# Nanobody replacements at the interface with ribose 1,5-bisphosphokinase

The target is ribose 1,5-bisphosphokinase from Gammaproteobacteria.

Target sequence: MSKGYSFDVNGVVNAAPKADKPGQLYYVIGPSGAGKDSIISALREQFVEDLVVAHRYITRAADAGGENHVELSDDEFFIRYSRNMFAMSWQAHGMSYGIGQEVYQWMDAGLSVVVNGSRAYLDAARELFGERLVPVVVSVTP

Starting nanobody binder, numbered sequentially along the chain: QVQLVESGGGLVQAGGSLRLSCAASGSDLSKYIMGWYRQAPGKQRELVAAINSKGRTIYADSVKGRFTLSRDNAKNTVYLQMNSLKPEDTAVYYCNVSEDGNYWGQGTQVTVSS

Predicted structure:
């Protein structure tokens, strides 16, 4: 089982995950407002040739704020869901979230992939990706 | 927390019918996609049918025309009517929702004898 990483973004230097294996999925989790997007952006800058960040497909309206995601209508999400076009999907607060199947192709090509994940979905993600999934926990020290 | 309880499984002859139920508690699931999955021994779990908040349904090709998924939001329950059952439908059937988490029931066994 892949070893996980933890980061504290509150006034502390962030350590990037060690990318010692190709084709890993870095599953980033943390509380809302913990700076997950800043950590994901920092990882991309450190591993630009070998690391890609997967966008989430979300049924959240574009003007709702939050992350820079790919907006899908409820109907388009459901069609893609029904055709197995998401490697991972979950629902929260009346919205649907998906990670596209392209992550498998990227990982098979030797790229490491960063996903902005849900803590509640982590166990399901571990079953899907096994040893290729590396959890990255982002926290804020009180 | 969401809890899902499947029922209605059992042993049935080929050509027979079963009606599976999935009763949910702990949250109102009327606004979420609910799904039925099945897993036969040695195989990966597969989507059988799903229903969205607007009542639109989808079915795996192998069950289209034989299975019907519906929901009763007043009872927080989804139903899978399975008609014209075949031995290849034999599996454990799981109800699923990914409401702020990934929730599965314990499963209900469906066995179709020839």
């Amino acid at each position: 089982m892949s070893k996980g990483y933890s980061f504290d973004v509150n006034g502390v230097v962030n350590a990037a995950p060690k990318a010692d294996k190709p084709g890993q999925l870095y599953y980033v989790i943390g509380p809302s407002g913990a700076g997950k997007d800043s950590i994901i952006s920092a990882l991309r800058e450190q591993f630009v040739e070998d690391l890609v960040v997967a966008h989430r497909y979300i049924t959240r309206a574009a003007d709702a704020g939050g992350e820079n995601h790919v907006e899908l209508s409820d109907d388009e999400f459901f069609i893609r869901y029904s055709r197995n076009m998401f490697a991972m999907s979950w629902q929260a607060h009346g919205m649907s979230y998906g990670i596209g199947q392209e992550v498998y192709q990227w990982m098979d090509a030797g790229l490491s992939v960063v996903v902005n994940g849900s803590r509640a979905y982590l166990d399901a993600a571990r079953e899907l990706f096994g040893e290729r999934l590396v959890p990255v926990v982002v926290s804020v020290t009180p | 927390q969401v809890q899902l309880v499947e029922s209605g499984g059992g042993l049935v002859q080929a050509g027979g019918s079963l009606r599976l139920s999935c009763a949910a508690s702990g949250s109102d699931l009327s606004k979420y996609i609910m799904g039925w999955y099945r897993q036969a021994p040695g195989k990966q779990r597969e989507l059988v049918a799903a229903i969205n908040s607007k009542g639109r349904t989808i079915y795996a090709d192998s069950v289209k025309g034989r299975f019907t998924l519906s929901r009763d939001n007043a009872k927080n329950t989804v139903y899978l009517q399975m008609n014209s059952l075949k031995p290849e439908d034999t599996a454990v059937y799981y109800c699923n929702v990914s409401e702020d988490g990934n929730y599965w029931g314990q499963g209900t066994q469906v066995t179709v004898s020839s």

Every structure and binding outcome described here comes from computation, not from experimental measurement.

## Glutamate 99 to methionine and glycine 101 to tyrosine

This double replacement in the binder's CDR3 loop leaves predicted affinity about the same. Met99 only grazes target Trp90 and Gln91, and Tyr101, like the glycine, scarcely reaches target Ala120. The starting design remains the parent sequence, on which the next mutant is built.

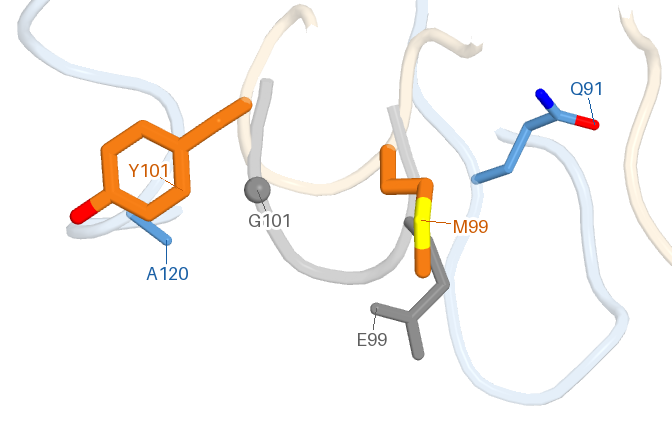
Glutamate 99 to methionine and glycine 101 to tyrosine, with old side chains in gray, new ones in orange, and target Gln91 and Ala120 in blue. Each close-up shows one of several predicted models, with close polar atoms joined by dashes; the description keeps to bonds found in a majority of the models.

## Glutamate 99 to phenylalanine

Predicted affinity increases with phenylalanine at binder position 99. Both the old and the new residue make only marginal contact with target Gln91, so the contacts do not explain the gain. This mutant becomes the parent sequence.

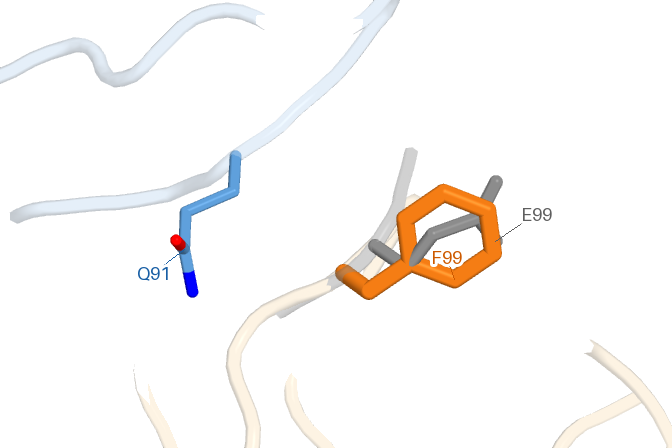
Glutamate 99 to phenylalanine, shown with target Gln91.

## Threonine 57 to glutamate and asparagine 102 to aspartate

These two acidic replacements have little effect on predicted affinity and are not kept. Binder residue 57 still only brushes target Phe78, while Asp102 rests against target Tyr121 and Ala124 as the similarly shaped asparagine does.

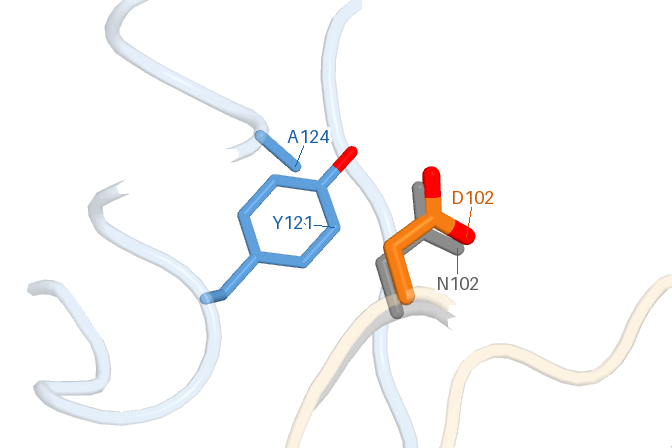
Asparagine 102 to aspartate, with target Tyr121 and Ala124.

## Lysine 31 to asparagine and serine 98 to leucine

Together, these replacements are expected to enhance affinity greatly. Binder Ser98 touches target Trp90 and forms a backbone hydrogen bond with Gln91. Leu98 gives up that bond but packs against target Phe77, Tyr81, Ser89, Trp90 and Gln91. Binder residue 31 stays peripheral.

Elsewhere, binder Tyr37 gains a hydrogen bond to the target Ser82 backbone, and binder Leu47 and Arg56 meet target Arg83 and Asp75, respectively. Binder Tyr32 loses contact with target Gly94. Burial of leucine in a largely aromatic patch is the likeliest source of the gain, although this mutant does not separate the two replacements. Both enter the parent sequence.

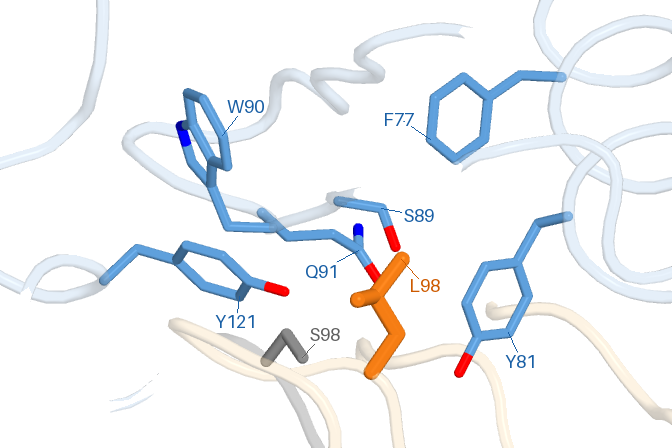
Serine 98 to leucine among target Phe77, Tyr81, Ser89, Trp90, Gln91 and Tyr121.

## Leucine 98 to arginine

Arginine at binder position 98 sharply decreases predicted affinity. It restores the backbone hydrogen bond with target Gln91 but no longer packs against Phe77, and binder Leu47 parts from target Ser82 and Arg83. A long, charged side chain probably suits this aromatic patch poorly. The parent sequence keeps Leu98.

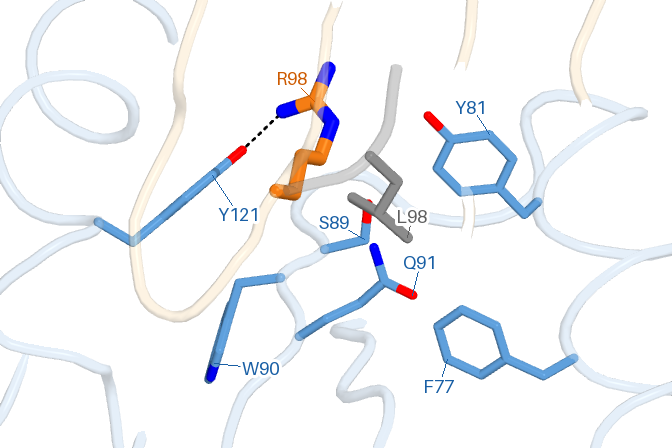
Leucine 98 to arginine, with target Phe77, Tyr81, Trp90 and Gln91.

## Isoleucine 33 to threonine

This CDR1 replacement is expected to reduce affinity. Binder Ile33 lies against target Phe77, Phe78 and Tyr81. Threonine keeps the latter two and hydrogen-bonds to target Gln91, but both it and binder Leu98 lose their packing against Phe77. The new polar contacts apparently fail to make up for the lost hydrophobic cover, and Ile33 is retained.

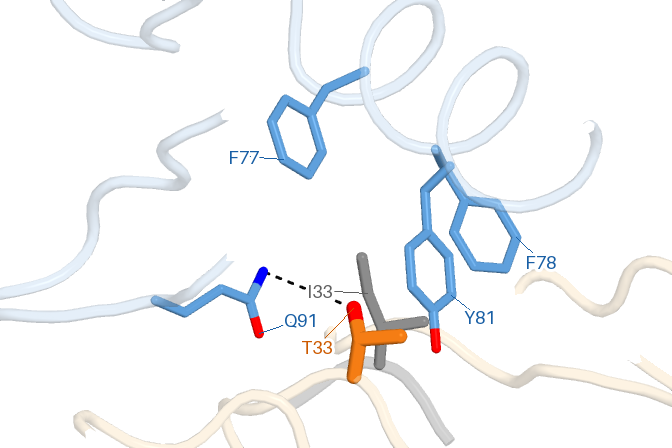
Isoleucine 33 to threonine, with target Phe77, Phe78, Tyr81 and Gln91.

## Asparagine 31 to glutamate

Predicted affinity is essentially unchanged with glutamate at binder position 31. Either residue only skims target Gln91, which may be why the added charge matters little. The replacement is not carried forward.

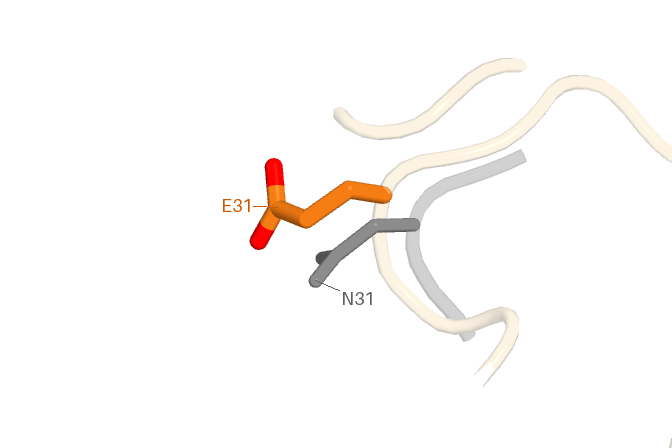
Asparagine 31 to glutamate, with no target residue near enough to draw.

## Isoleucine 33 to leucine and leucine 98 to phenylalanine

A large decrease in predicted affinity follows this pair of replacements. The mutant cannot be placed reliably on the target, so its contacts are unknown. In the parent sequence, which stays as it is, both positions touch target Phe77 and Tyr81. The new residues are also hydrophobic, suggesting that shape matters, but neither can be blamed alone.

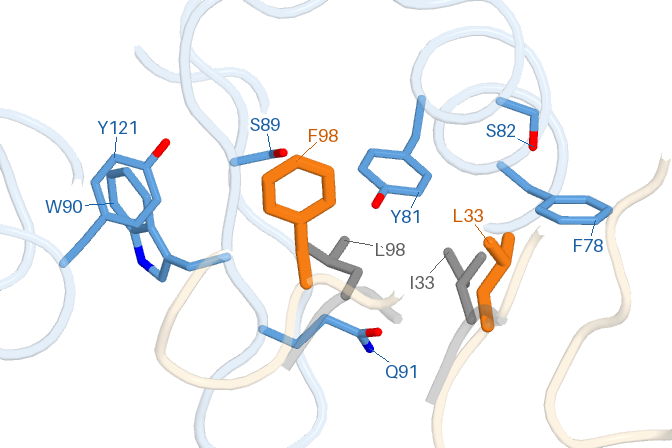
Isoleucine 33 to leucine and leucine 98 to phenylalanine, overlaid on the parent pose with target Phe78, Tyr81, Trp90 and Gln91.

## Isoleucine 58 to valine

Shortening this CDR2 side chain to valine makes little difference to predicted affinity. Like isoleucine, binder Val58 sits against target Phe78 and Ser82, so the extra carbon appears dispensable. The parent sequence retains Ile58.

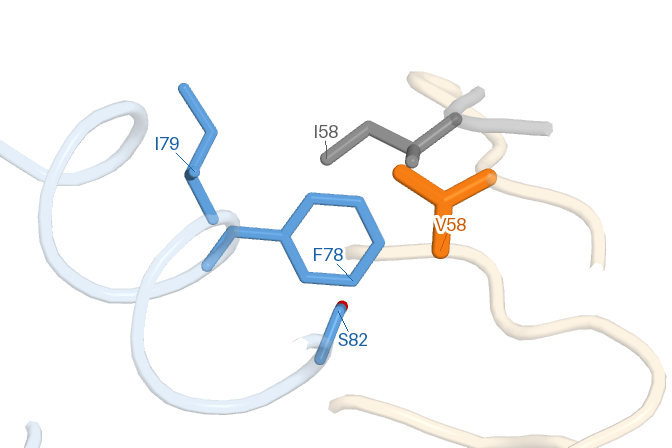
Isoleucine 58 to valine, with target Phe78, Ile79 and Ser82.

## Leucine 98 to isoleucine

Predicted affinity decreases steeply when binder Leu98 becomes isoleucine. No dependable bound structure emerges to compare with leucine's contacts around target Phe77 and Trp90. Because the two residues are isomers, size and hydrophobicity alone seem insufficient, and branching next to the backbone may spoil the fit. The mutant is set aside.

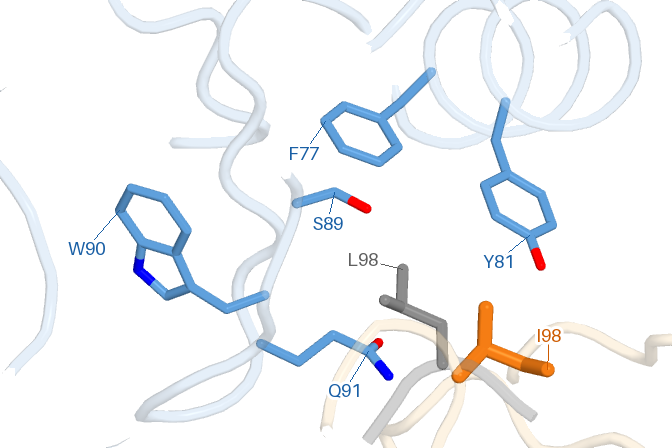
Leucine 98 to isoleucine, with target Phe77, Tyr81, Ser89, Trp90 and Gln91.

## Leucine 98 to asparagine

Asparagine at this position is expected to reduce affinity greatly. Binder Asn98 hydrogen-bonds to the backbone of target Ser89 and Gln91 and touches Trp90 and Tyr121, but leucine's packing against target Phe77 and Tyr81 disappears. Asparagine resembles leucine in outline, so the loss suggests a need for nonpolar surface. Leu98 stays.

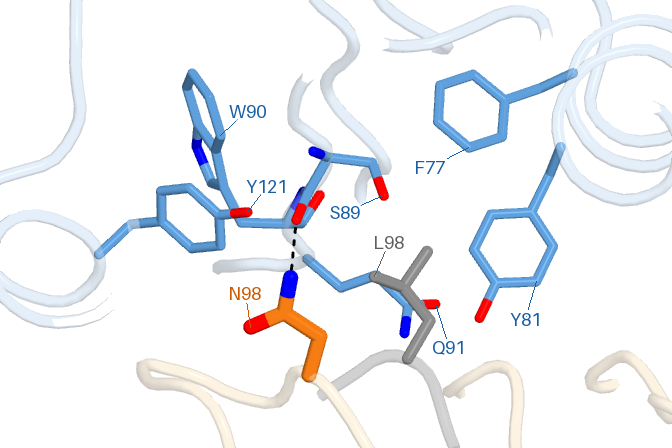
Leucine 98 to asparagine, with target Phe77, Tyr81, Ser89, Trp90, Gln91 and Tyr121.

## Asparagine 31 to proline and glycine 101 to valine

This double replacement increases predicted affinity. Binder Val101 packs against target Tyr121, which glycine hardly reaches, while Pro31 remains at the fringe near target Gln91. Binder Ile33 also regains packing with that glutamine, although binder Lys64 approaches the like-charged target Arg83. Valine's nonpolar contact with the tyrosine ring is a plausible contributor, but its effect is not isolated. Both replacements join the parent sequence.

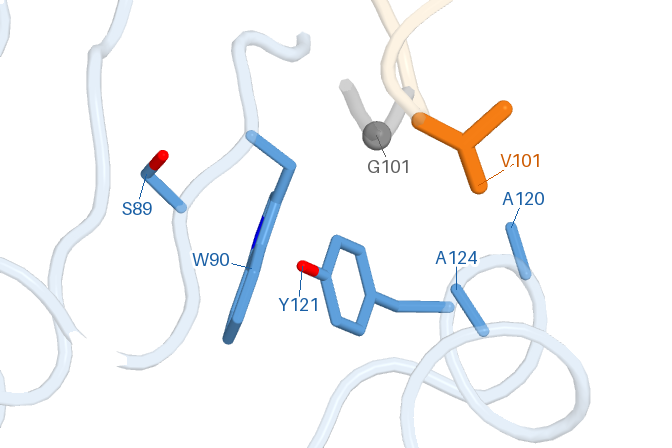
Glycine 101 to valine, with target Ser89, Trp90, Ala120, Tyr121 and Ala124.

## Isoleucine 33 to leucine and leucine 98 to threonine

Predicted affinity is far lower for this mutant, which is discarded. Its position on the target is too uncertain for contacts to be assigned. Both replacements alter binder residues that cover target Phe77, Tyr81 and Gln91, so either or both may disrupt that packing.

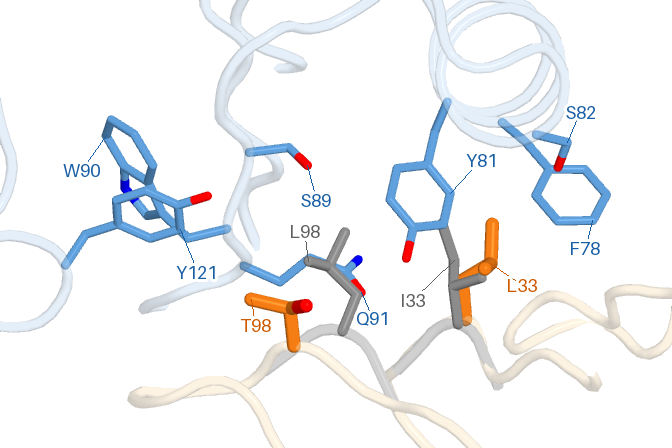
Isoleucine 33 to leucine and leucine 98 to threonine, overlaid on the parent pose with target Phe78, Tyr81, Trp90 and Gln91.

## Alanine 50 to glutamine and leucine 98 to threonine

The combination is expected to reduce affinity severely. Binder Gln50 keeps alanine's contact with target Phe78 and adds a hydrogen bond to Ser82. Binder Thr98 forms backbone hydrogen bonding with target Gln91 but lacks leucine's broad packing. That loss probably dominates, though a cost from Gln50 cannot be excluded. Neither replacement is kept.

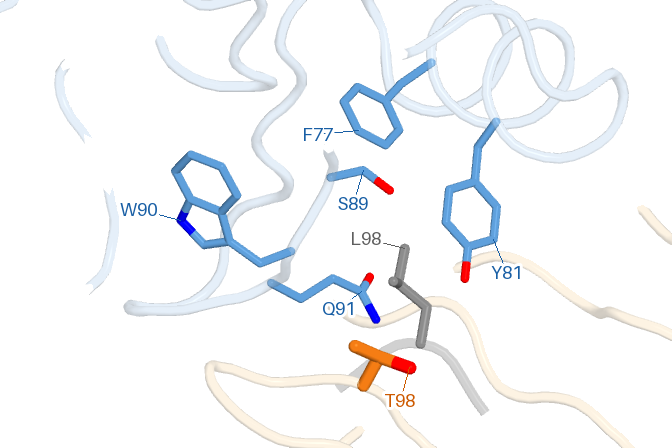
Leucine 98 to threonine, with target Phe77, Tyr81, Ser89, Trp90 and Gln91.

## Leucine 98 to serine and valine 101 to glycine

Restoring these two starting residues greatly decreases predicted affinity. Binder Ser98 offers a backbone hydrogen bond with target Gln91 in place of leucine's packing, and Gly101 loses valine's hold on target Tyr121. Binder Asn96 also loses its hydrogen bond to target Tyr81. The small residues presumably leave the aromatic surface poorly covered, and the parent sequence stands.

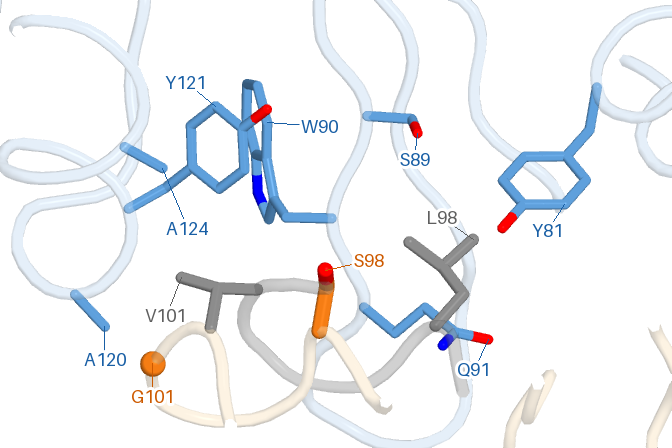
Leucine 98 to serine and valine 101 to glycine, with target Tyr81, Trp90, Gln91 and Tyr121.

## Aspartate 100 to glutamate

Predicted affinity holds steady with glutamate at binder position 100. Glu100 keeps the contact with target Ala120 and adds a backbone hydrogen bond with target Gln91, to no evident benefit. Asp100 remains in the parent sequence.

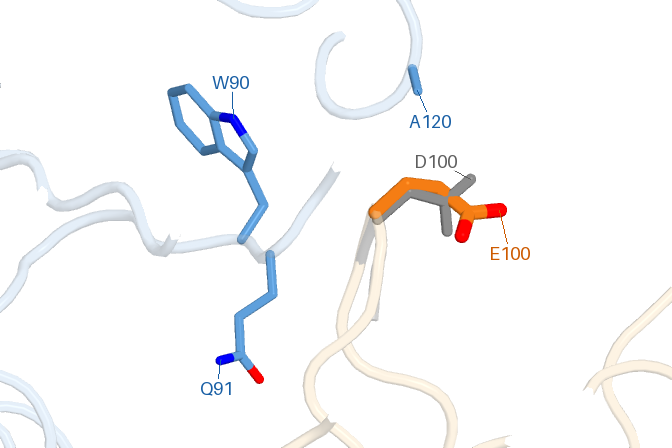
Aspartate 100 to glutamate, with target Trp90, Gln91 and Ala120.

## Proline 31 to lysine and glycine 55 to aspartate

These replacements produce no appreciable change in predicted affinity and are not adopted. Binder residue 31 still only grazes target Gln91, and residue 55 has no consistent target contact in either form. Proline thus seems dispensable, which points indirectly to Val101 as the source of their earlier joint gain.

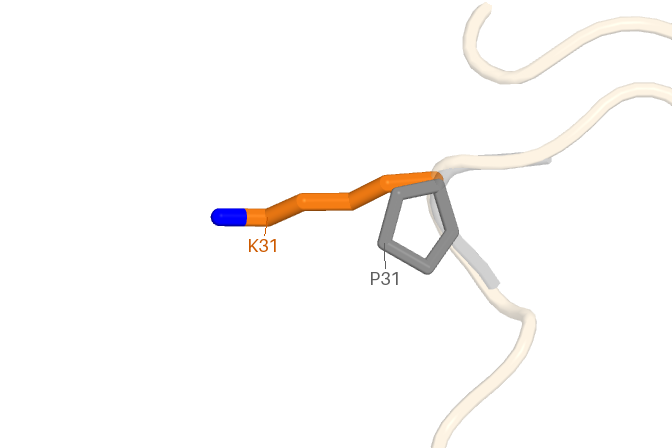
Proline 31 to lysine, with no target residue close enough to show.

## The final design and what the target favors

The best design combines lysine 31 to proline, serine 98 to leucine, glutamate 99 to phenylalanine and glycine 101 to valine. Its predicted affinity is far higher than that of the starting nanobody, and its interface is modelled with confidence.

Final sequence: QVQLVESGGGLVQAGGSLRLSCAASGSDLSPYIMGWYRQAPGKQRELVAAINSKGRTIYADSVKGRFTLSRDNAKNTVYLQMNSLKPEDTAVYYCNVLFDVNYWGQGTQVTVSS

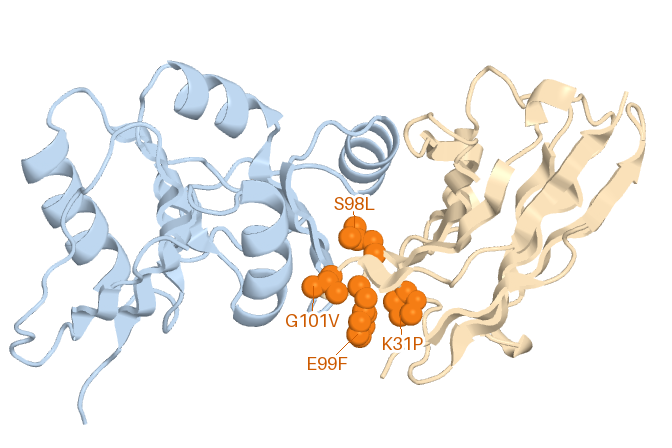
The final complex, with the target in pale blue, the binder in pale orange and side chains that differ from the start as orange spheres.

The predictions favor well-fitted nonpolar side chains over the target's aromatic surface. Foremost is binder Leu98, which spans target Phe77 and Tyr81 in a helix and Ser89 to Gln91 in a strand. Binder Ile33 covers the adjoining target Phe77, Phe78 and Tyr81 and is preferred to threonine. Valine at binder position 101 probably helps by covering target Tyr121. Phenylalanine is favored at binder position 99, although its side chain has no clear role in the contacts.

Around this core, binder Ala50, Asn52, Arg56 and Ile58 surround target Phe78. Binder Lys54 and Arg56 form salt bridges with target Asp74 and Asp75, respectively, and binder Asn96 and Asn102 hydrogen-bond to target Tyr81. The individual value of these contacts is largely untested. Binder positions 31, 55, 57, 58, 100 and 102 appear to tolerate the replacements tried.

The predictions chiefly disfavor replacing Leu98. Charged arginine, polar asparagine and even isomeric isoleucine each carry a large cost, as do the double mutants with phenylalanine, threonine or serine there. They also disfavor trading packing for hydrogen bonds at binder positions 33 and 98, where every such exchange lowers predicted affinity.